# Nanobody design against molybdopterin converting factor subunit 1

A phenylalanine on a β-strand is the landmark of this site on molybdopterin converting factor subunit 1 from Alteromonas. Around it lie a second phenylalanine, a polar loop and a short helix bearing an arginine. The binder is a 116-residue nanobody. All structures and binding effects described here come from computation, not experiment.

Target sequence: MQVSVQFFAQLREQLGCQRVRIEVTDPASMKDVKDALARHFPDQADVFDSPLLMACNQQLVDGSHQVNASDELALFPPVTGG

Starting nanobody: EVQLVESGGGQVETGGSLRLSCQASGSLFHFILVAWFRQRPGKEREFVATIMIKSGRTTYGSSVKGRFTISRDNAKSTVYLQMNSLKPEDTAVYYCYAVSEDSASWGQGTQVTVSS

Structure prediction before any mutation:
């Protein structure tokens, strides 16, 4: 299935785009989406290994959250210890 | 650029309550989300609570769910964190975090200390 992922704030600038559509294998979790994004942006794959804020349908979720093709997925800049 | 100012921190005994405030320099409707994070001594910054500004949906970290409540007052451009039933492990610097389409900003932090 294809999912649409929107990027915000400094993450958008780092990746060079506001939105991407990527292919994931159904069933998929948010972690599977992050892994697919790391493959799609190989020069910035380390971004997706960071702790990112992630939302599904305007609610923050963790990596175990199951996604559907119609979901609105969003990623926000990483929360860092420093 | 949007400025975020936290206030309301302090020292409180176990079982006590505090209310933190995060005042933004502009309208809250500019943000997609506003969140609270905290950094406990010797730990990395961790998620506490968030509110999605458009929908009003809230999400809480598992360690604070049922004890903390995030809310907002749009007229005052302020997001609150009501902290009840405080425990010593809640001792941390609490940070406000706000994300717009173009930027994300942190406040300077406010110290919360929960004594035994």
């Amino acid at each position: 299935m294809q999912v649409s992922v929107q990027f915000f704030a400094q993450l958008r600038e780092q990746l060079g785009c506001q939105r991407v559509r990527i292919e994931v294998t159904d069933p998929a979790s948010m972690k599977d989406v992050k892994d697919a994004l790391a493959r799609h942006f190989p020069d910035q794959a380390d971004v997706f290994d960071s702790p990112l804020l992630m939302a599904c349908n305007q609610q923050l979720v963790d990596g175990s959250h199951q996604v559907n093709a119609s979901d609105e997925l969003a990623l926000f800049p990483p929360v860092t210890g420093g | 650029e949007v400025q975020l100012v936290e206030s309301g921190g302090g020292q409180v005994e176990t079982g006590g309550s505090l209310r933190l405030s995060c005042q933004a320099s502009g309208s809250l409707f500019h943000f997609i989300l506003v969140a609270w994070f905290r950094q406990r001594p010797g730990k990395e910054r961790e998620f506490v609570a968030t509110i999605m500004i458009k929908s009003g949906r809230t999400t809480y970290g598992s360690s604070v769910k049922g004890r903390f409540t995030i809310s907002r007052d749009n007229a005052k451009s302020t997001v609150y964190l009501q902290m009840n039933s405080l425990k010593p492990e809640d001792t941390a610097v609490y940070y406000c975090y706000a994300v717009s389409e173009d930027s994300a900003s942190w406040g300077q932090g406010t110290q919360v200390t929960v004594s035994s």

Numbering is sequential along each chain and follows no antibody scheme. Mutations are always in the binder, and each trial is compared with the parent, the best design up to that point.

At the start, binder CDR1 rests on that landmark, target F76, and on target F8. CDR2 lies along target N57 to L60, and CDR3 reaches target F8 to R12. Framework side chains cover target L53, L60 and V79.

## 1. L33I + T59E

L33I + T59E scores below the parent. In the parent, CDR1 L33 packs on target F76, while CDR2 T59 hydrogen-bonds to target Q59 and touches target L60. A charge beside that leucine may be unwelcome, but the variant has no reliable pose with which to check either mutation.

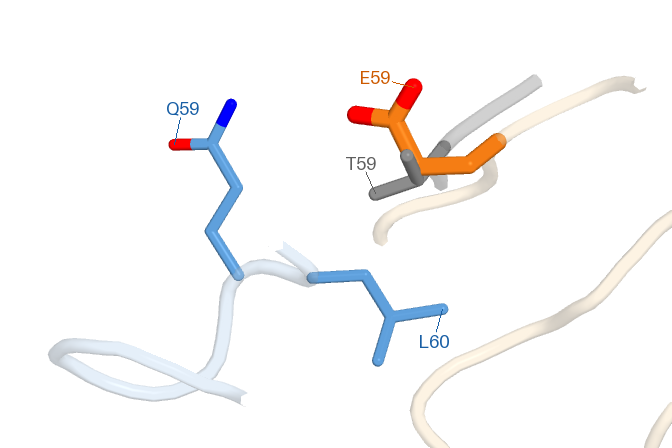
T59E beside target Q59 and L60, with the old side chain gray, the new one orange and target residues blue. Dashes in these pictures mark polar contacts in a single prediction; only those that persist from model to model count as bonds in the text.

## 2. R57H + T59Y

With R57H + T59Y, predicted affinity falls. Histidine shortens the reach of CDR2 R57, which bonds to the backbone of target N57, and tyrosine is much bulkier than binder T59. The pose is uncertain, so neither can be singled out.

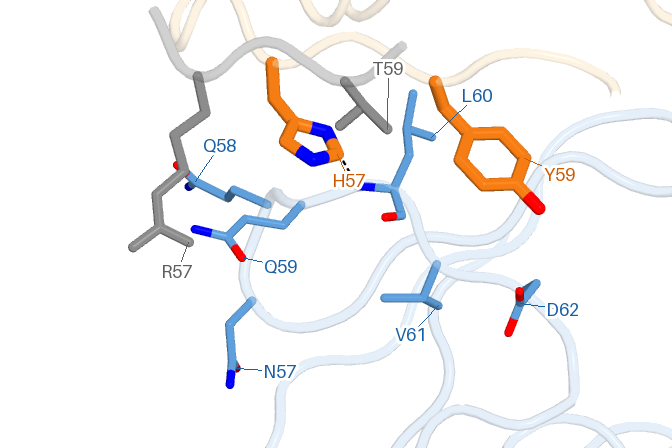
R57H and T59Y near target N57 to D62.

## 3. T58E + Y97M

The modelled interface deteriorates sharply with T58E + Y97M. In the parent, CDR2 T58 bonds through its backbone to target Q59, and CDR3 Y97 lies against target L53. The pair adds a charge and removes a ring, but no dependable pose shows which matters.

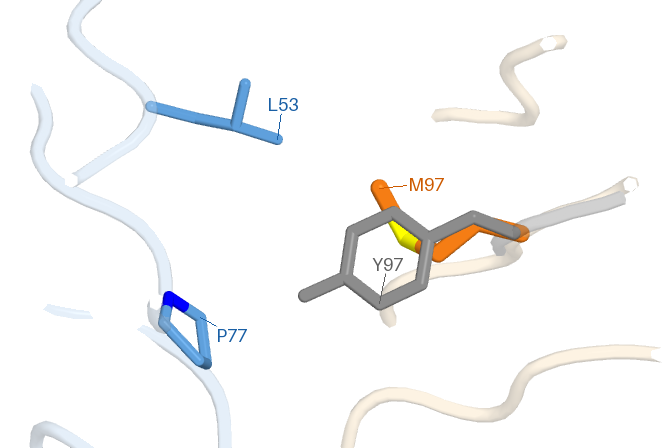
Y97M with target L53 and P77.

## 4. T58V

T58V scores level with the parent, which stays. Valine keeps threonine's branched shape without the hydroxyl and makes no steady target contact. The lost backbone bond to target Q59 therefore seems dispensable.

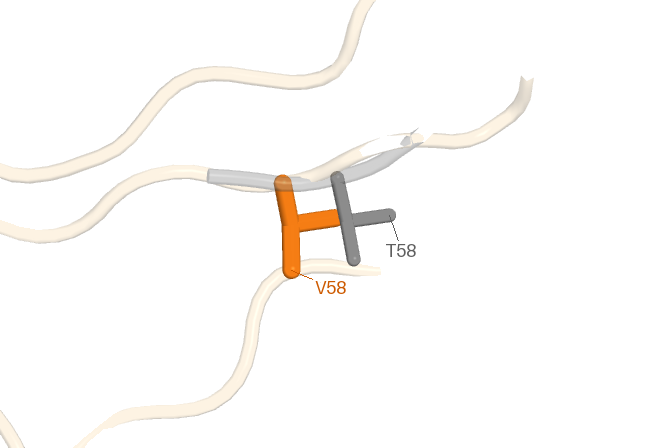
T58V, with no target residue close enough to draw.

## 5. I32V + K54E

I32V + K54E outperforms the parent in silico and is carried forward. In CDR1, the smaller V32 still packs on target F8 and F76. In CDR2, K54 has no steady partner, whereas E54 hydrogen-bonds to target Q58, whose amide suits a carboxylate acceptor. That bond is a plausible source of the gain, though neither mutation is tested alone.

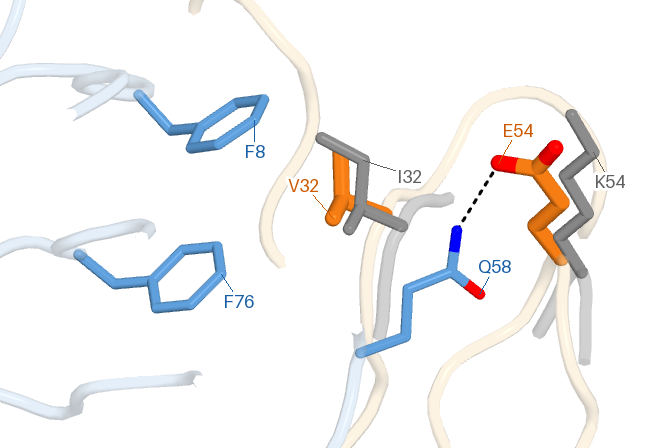
I32V and K54E with target F8, Q58 and F76.

## 6. M52F

Predicted affinity rises with M52F, which joins the parent. Methionine at this CDR2 position packs only on target Q58, while phenylalanine spans target A55, Q58, Q59, L60 and F76. The broad, rigid ring probably fills the space between the polar loop and the hydrophobic strands.

Its neighbours adjust: binder R57 now leans on target Q59, and binder T59 bonds to the backbone of target L60. The gain comes even though binder T58 and T59 lose their bonds to target Q59 and binder Y97 loses its packing on target L53.

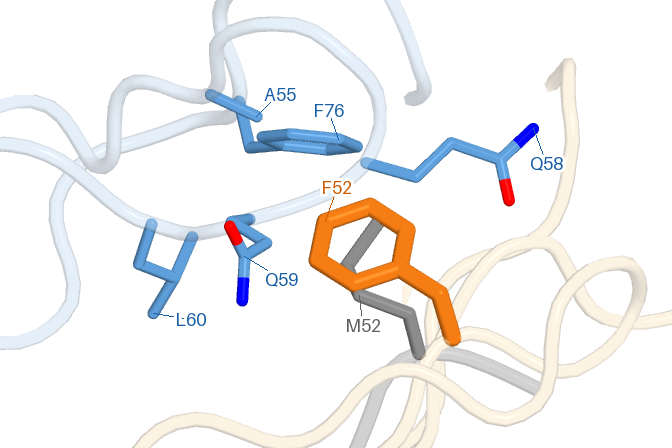
M52F among target A55, Q58, Q59, L60 and F76.

## 7. R57N + E101D

R57N + E101D leaves the modelled interface about as good as before, and is not kept. Binder N57 bonds to the backbone of target Q58 in place of arginine's wider contacts, and binder T58 regains its bond to target Q59. In CDR3, the shorter D101 gives up packing on target F8 but retains the backbone bond to target A9 and the salt bridge to target R12. It also adds packing and a backbone bond with that arginine, so losses and gains may cancel.

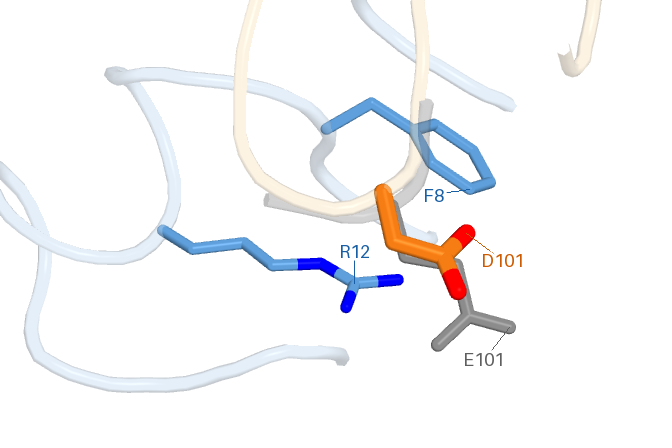
E101D with target F8 and R12.

## 8. V32W + E101D

V32W + E101D underperforms the parent in silico. Tryptophan keeps valine's contacts with target F8 and F76 and reaches target A74, while binder D101 still pairs with target R12. Elsewhere, binder F52 loses target F76, binder S55 its backbone bond to target Q58, and binder Y97 its packing on target V79. The large indole may be nudging the binder out of place.

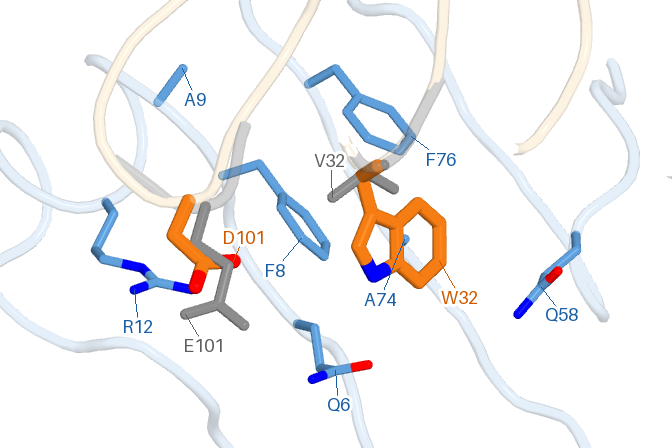
V32W and E101D near target F8, A9, R12, A74 and F76.

## 9. E101D

E101D alone makes no appreciable difference to predicted affinity, and the parent stands. Aspartate keeps the backbone bond to target A9 and loses target F8. Here it meets target R12 through packing and a backbone bond, without a salt bridge. This neutral result points to V32W as the likely liability in trial 8.

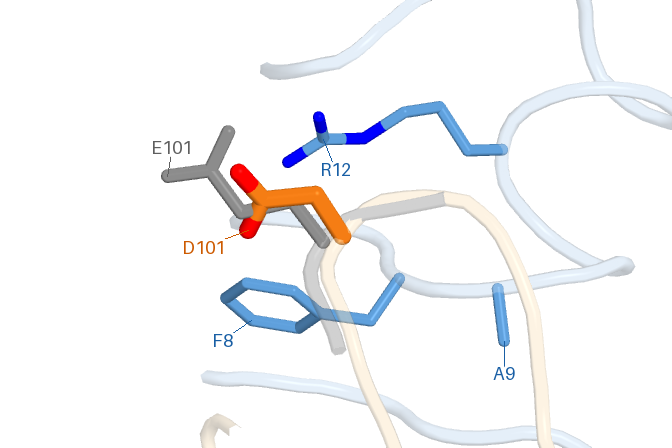
E101D beside target F8, A9 and R12.

## 10. S100W + A104Q

S100W + A104Q scores on a par with the parent and is set aside. Both CDR3 positions only graze the target: 100 near target F8 and A9, and 104 near target A9, with its other light contact shifting from target Q10 to P77. The added bulk finds no firm partner, and binder E101 stops packing on target F8.

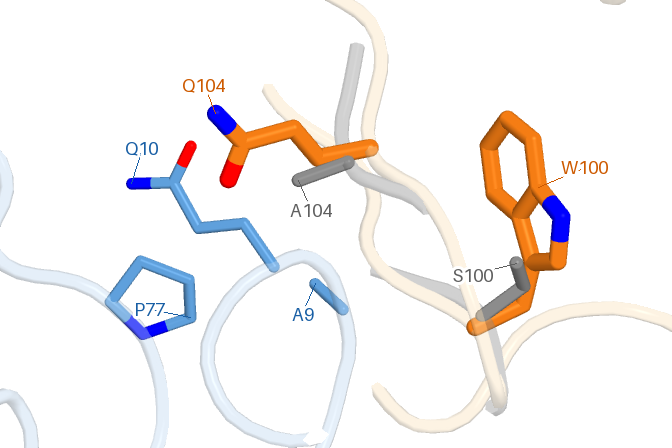
S100W and A104Q near target A9, Q10 and P77.

## 11. R57N

On its own, R57N matches the parent in silico and is not adopted. Asparagine trades arginine's bond to the target N57 backbone, and its packing on target Q58 and Q59, for a bond to the target Q58 backbone. Binder T58 and T59 recover their bonds to target Q59, while binder Y97 loses target V79. This polar edge appears to accept alternative bonding patterns.

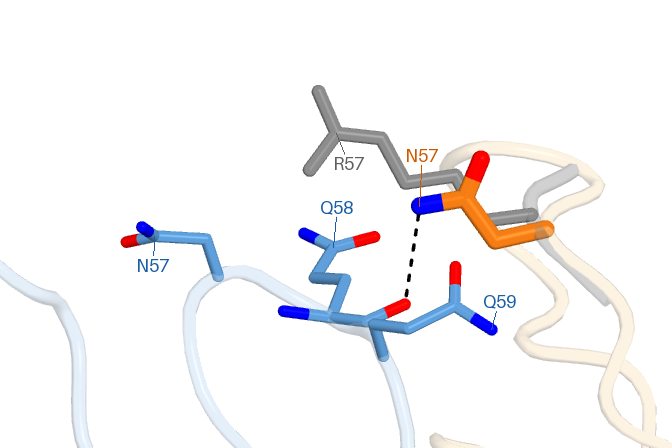
R57N alongside target N57, Q58 and Q59.

## 12. L33F + T50V

The modelled interface improves with L33F + T50V, and both pass into the parent. The partners are unchanged: CDR1 position 33 packs on target F76 and CDR2 position 50 on target L60, although binder F52 no longer reaches target F76. Phenylalanine offers ring-to-ring packing, and valine replaces a hydroxyl with a methyl beside a leucine. Either better match could explain the gain.

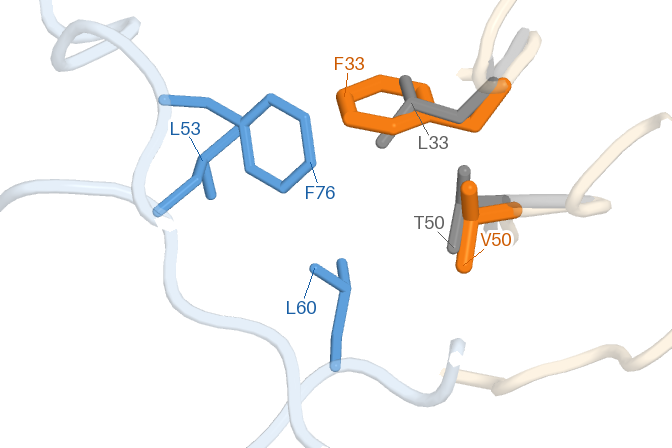
L33F and T50V with target L53, L60 and F76.

## 13. F52T + S103W

F52T + S103W scores far below the parent. Threonine is probably too small to replace the binder ring lying across target A55 and Q58 to L60. Tryptophan also adds bulk where CDR3 S103 just brushes target A9 and Q10. With no trustworthy pose, the causes cannot be separated.

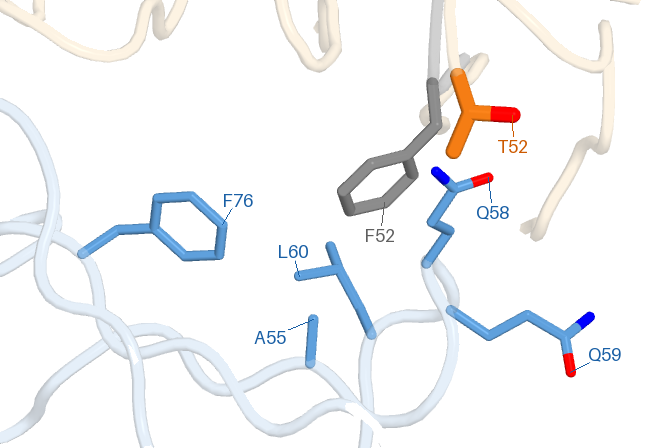
F52T with target A55, Q58, Q59, L60 and F76.

## 14. T58R + Y97F

Predicted affinity drops with T58R + Y97F. Binder R58 finds no steady partner where threonine skims target Q59. Binder F97 stays lightly against target L53 and V79 but loses tyrosine's faint contact with target P77. Binder T59 loses both its bond and its packing with target L60, so the long arginine next door may be disturbing CDR2, though it is not tested alone.

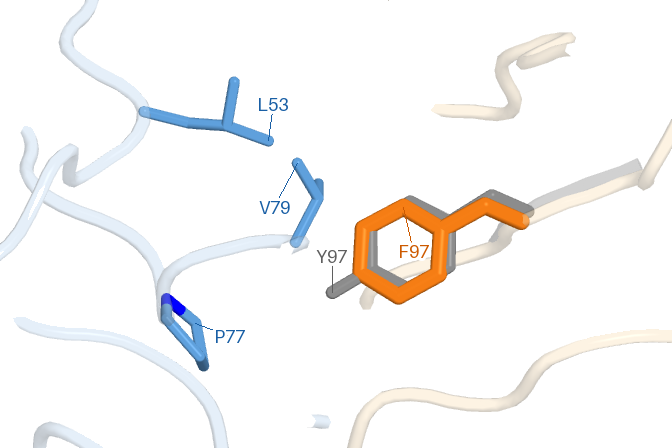
Y97F near target L53, P77 and V79.

## 15. R57K + E101D

With R57K + E101D, predicted affinity holds steady and the parent is retained. Lysine, also long and positive, reproduces arginine's bond to the target N57 backbone and its packing on target Q58 and Q59. Binder D101 again exchanges target F8 for added contact with target R12, keeping the salt bridge.

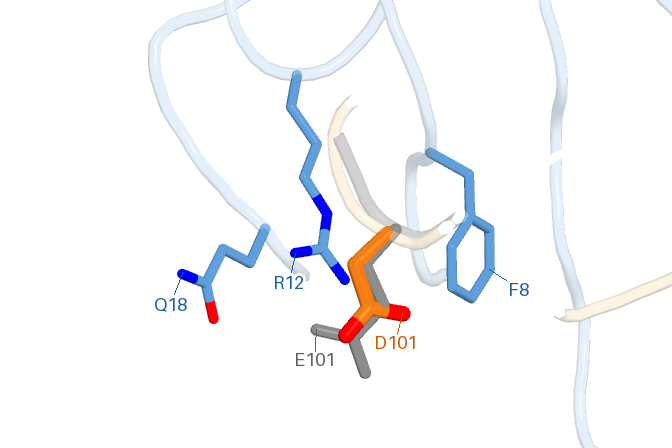
E101D with target F8, R12 and Q18.

## 16. F52L + S103N

F52L + S103N underperforms the parent in silico by a wide margin. Leucine is hydrophobic but lacks the flat face that binder F52 lays against the target loop, and asparagine enlarges binder S103 near target A9 and Q10. No convincing pose emerges. Losing the ring is a reasonable suspect, but this trial and trial 13 both alter S103 too.

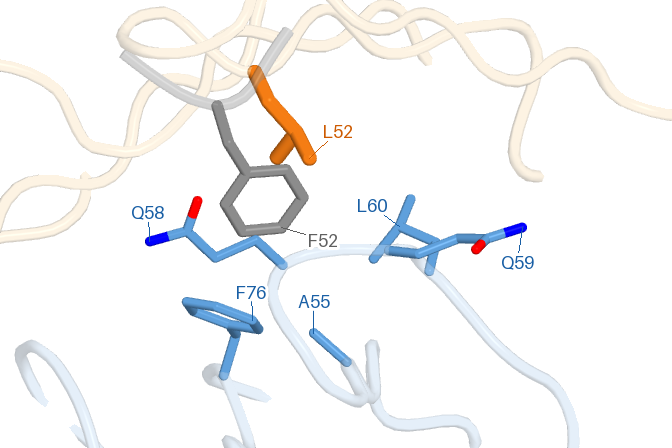
F52L among target A55, Q58, Q59, L60 and F76.

## 17. R57N

R57N, now on the parent carrying F33 and V50, scores about the same and is not kept. Asparagine bonds to the backbone of target N57 and Q58 and packs on target Q59, while binder framework E44 picks up target G81. A shorter polar side chain apparently serves as well as arginine.

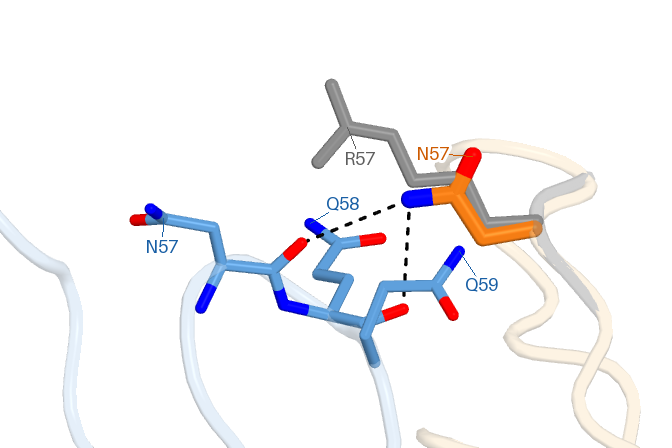
R57N next to target N57, Q58 and Q59.

## The resulting design

The best design is the parent established in trial 12, carrying I32V + L33F + T50V + M52F + K54E. It scores far above the starting nanobody, with moderate confidence in its predicted interface.

Final sequence: EVQLVESGGGQVETGGSLRLSCQASGSLFHFVFVAWFRQRPGKEREFVAVIFIESGRTTYGSSVKGRFTISRDNAKSTVYLQMNSLKPEDTAVYYCYAVSEDSASWGQGTQVTVSS

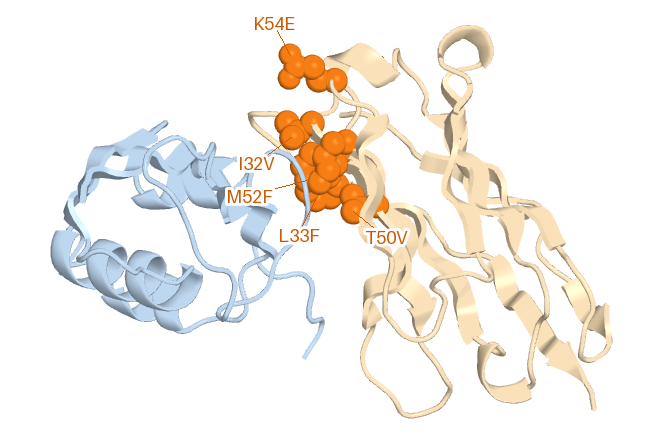
The final complex, with the target pale blue, the binder pale orange and side chains that differ from the start as orange spheres.

## What the target wants from a binder

The predictions favor hydrophobic cover over target F8, F76 and L60. The clearest preference is phenylalanine at binder position 52, the only gain traced to a single mutation. A compact V32, aromatic F33 and nonpolar V50 accompany it, although each arrives as half of a pair. Binder F37, F47, V99 and W106 complete the cover, extending it to target L53 and V79, but their alternatives are untested.

Around that core, the models favor polar partners: binder E54 and S55 for target Q58, a small T59 against target L60, and an acid at binder 101 facing target R12. Glutamate and aspartate serve equally there, as do arginine, lysine and asparagine at binder 57.

Tryptophan at binder 32 is best avoided, and extra bulk at 100 and 104 brings no predicted benefit. On the evidence of paired mutations only, the predictions also disfavor threonine or leucine at 52 with a larger residue at 103, charges at 58 with the loss of Y97, and glutamate or tyrosine at 59.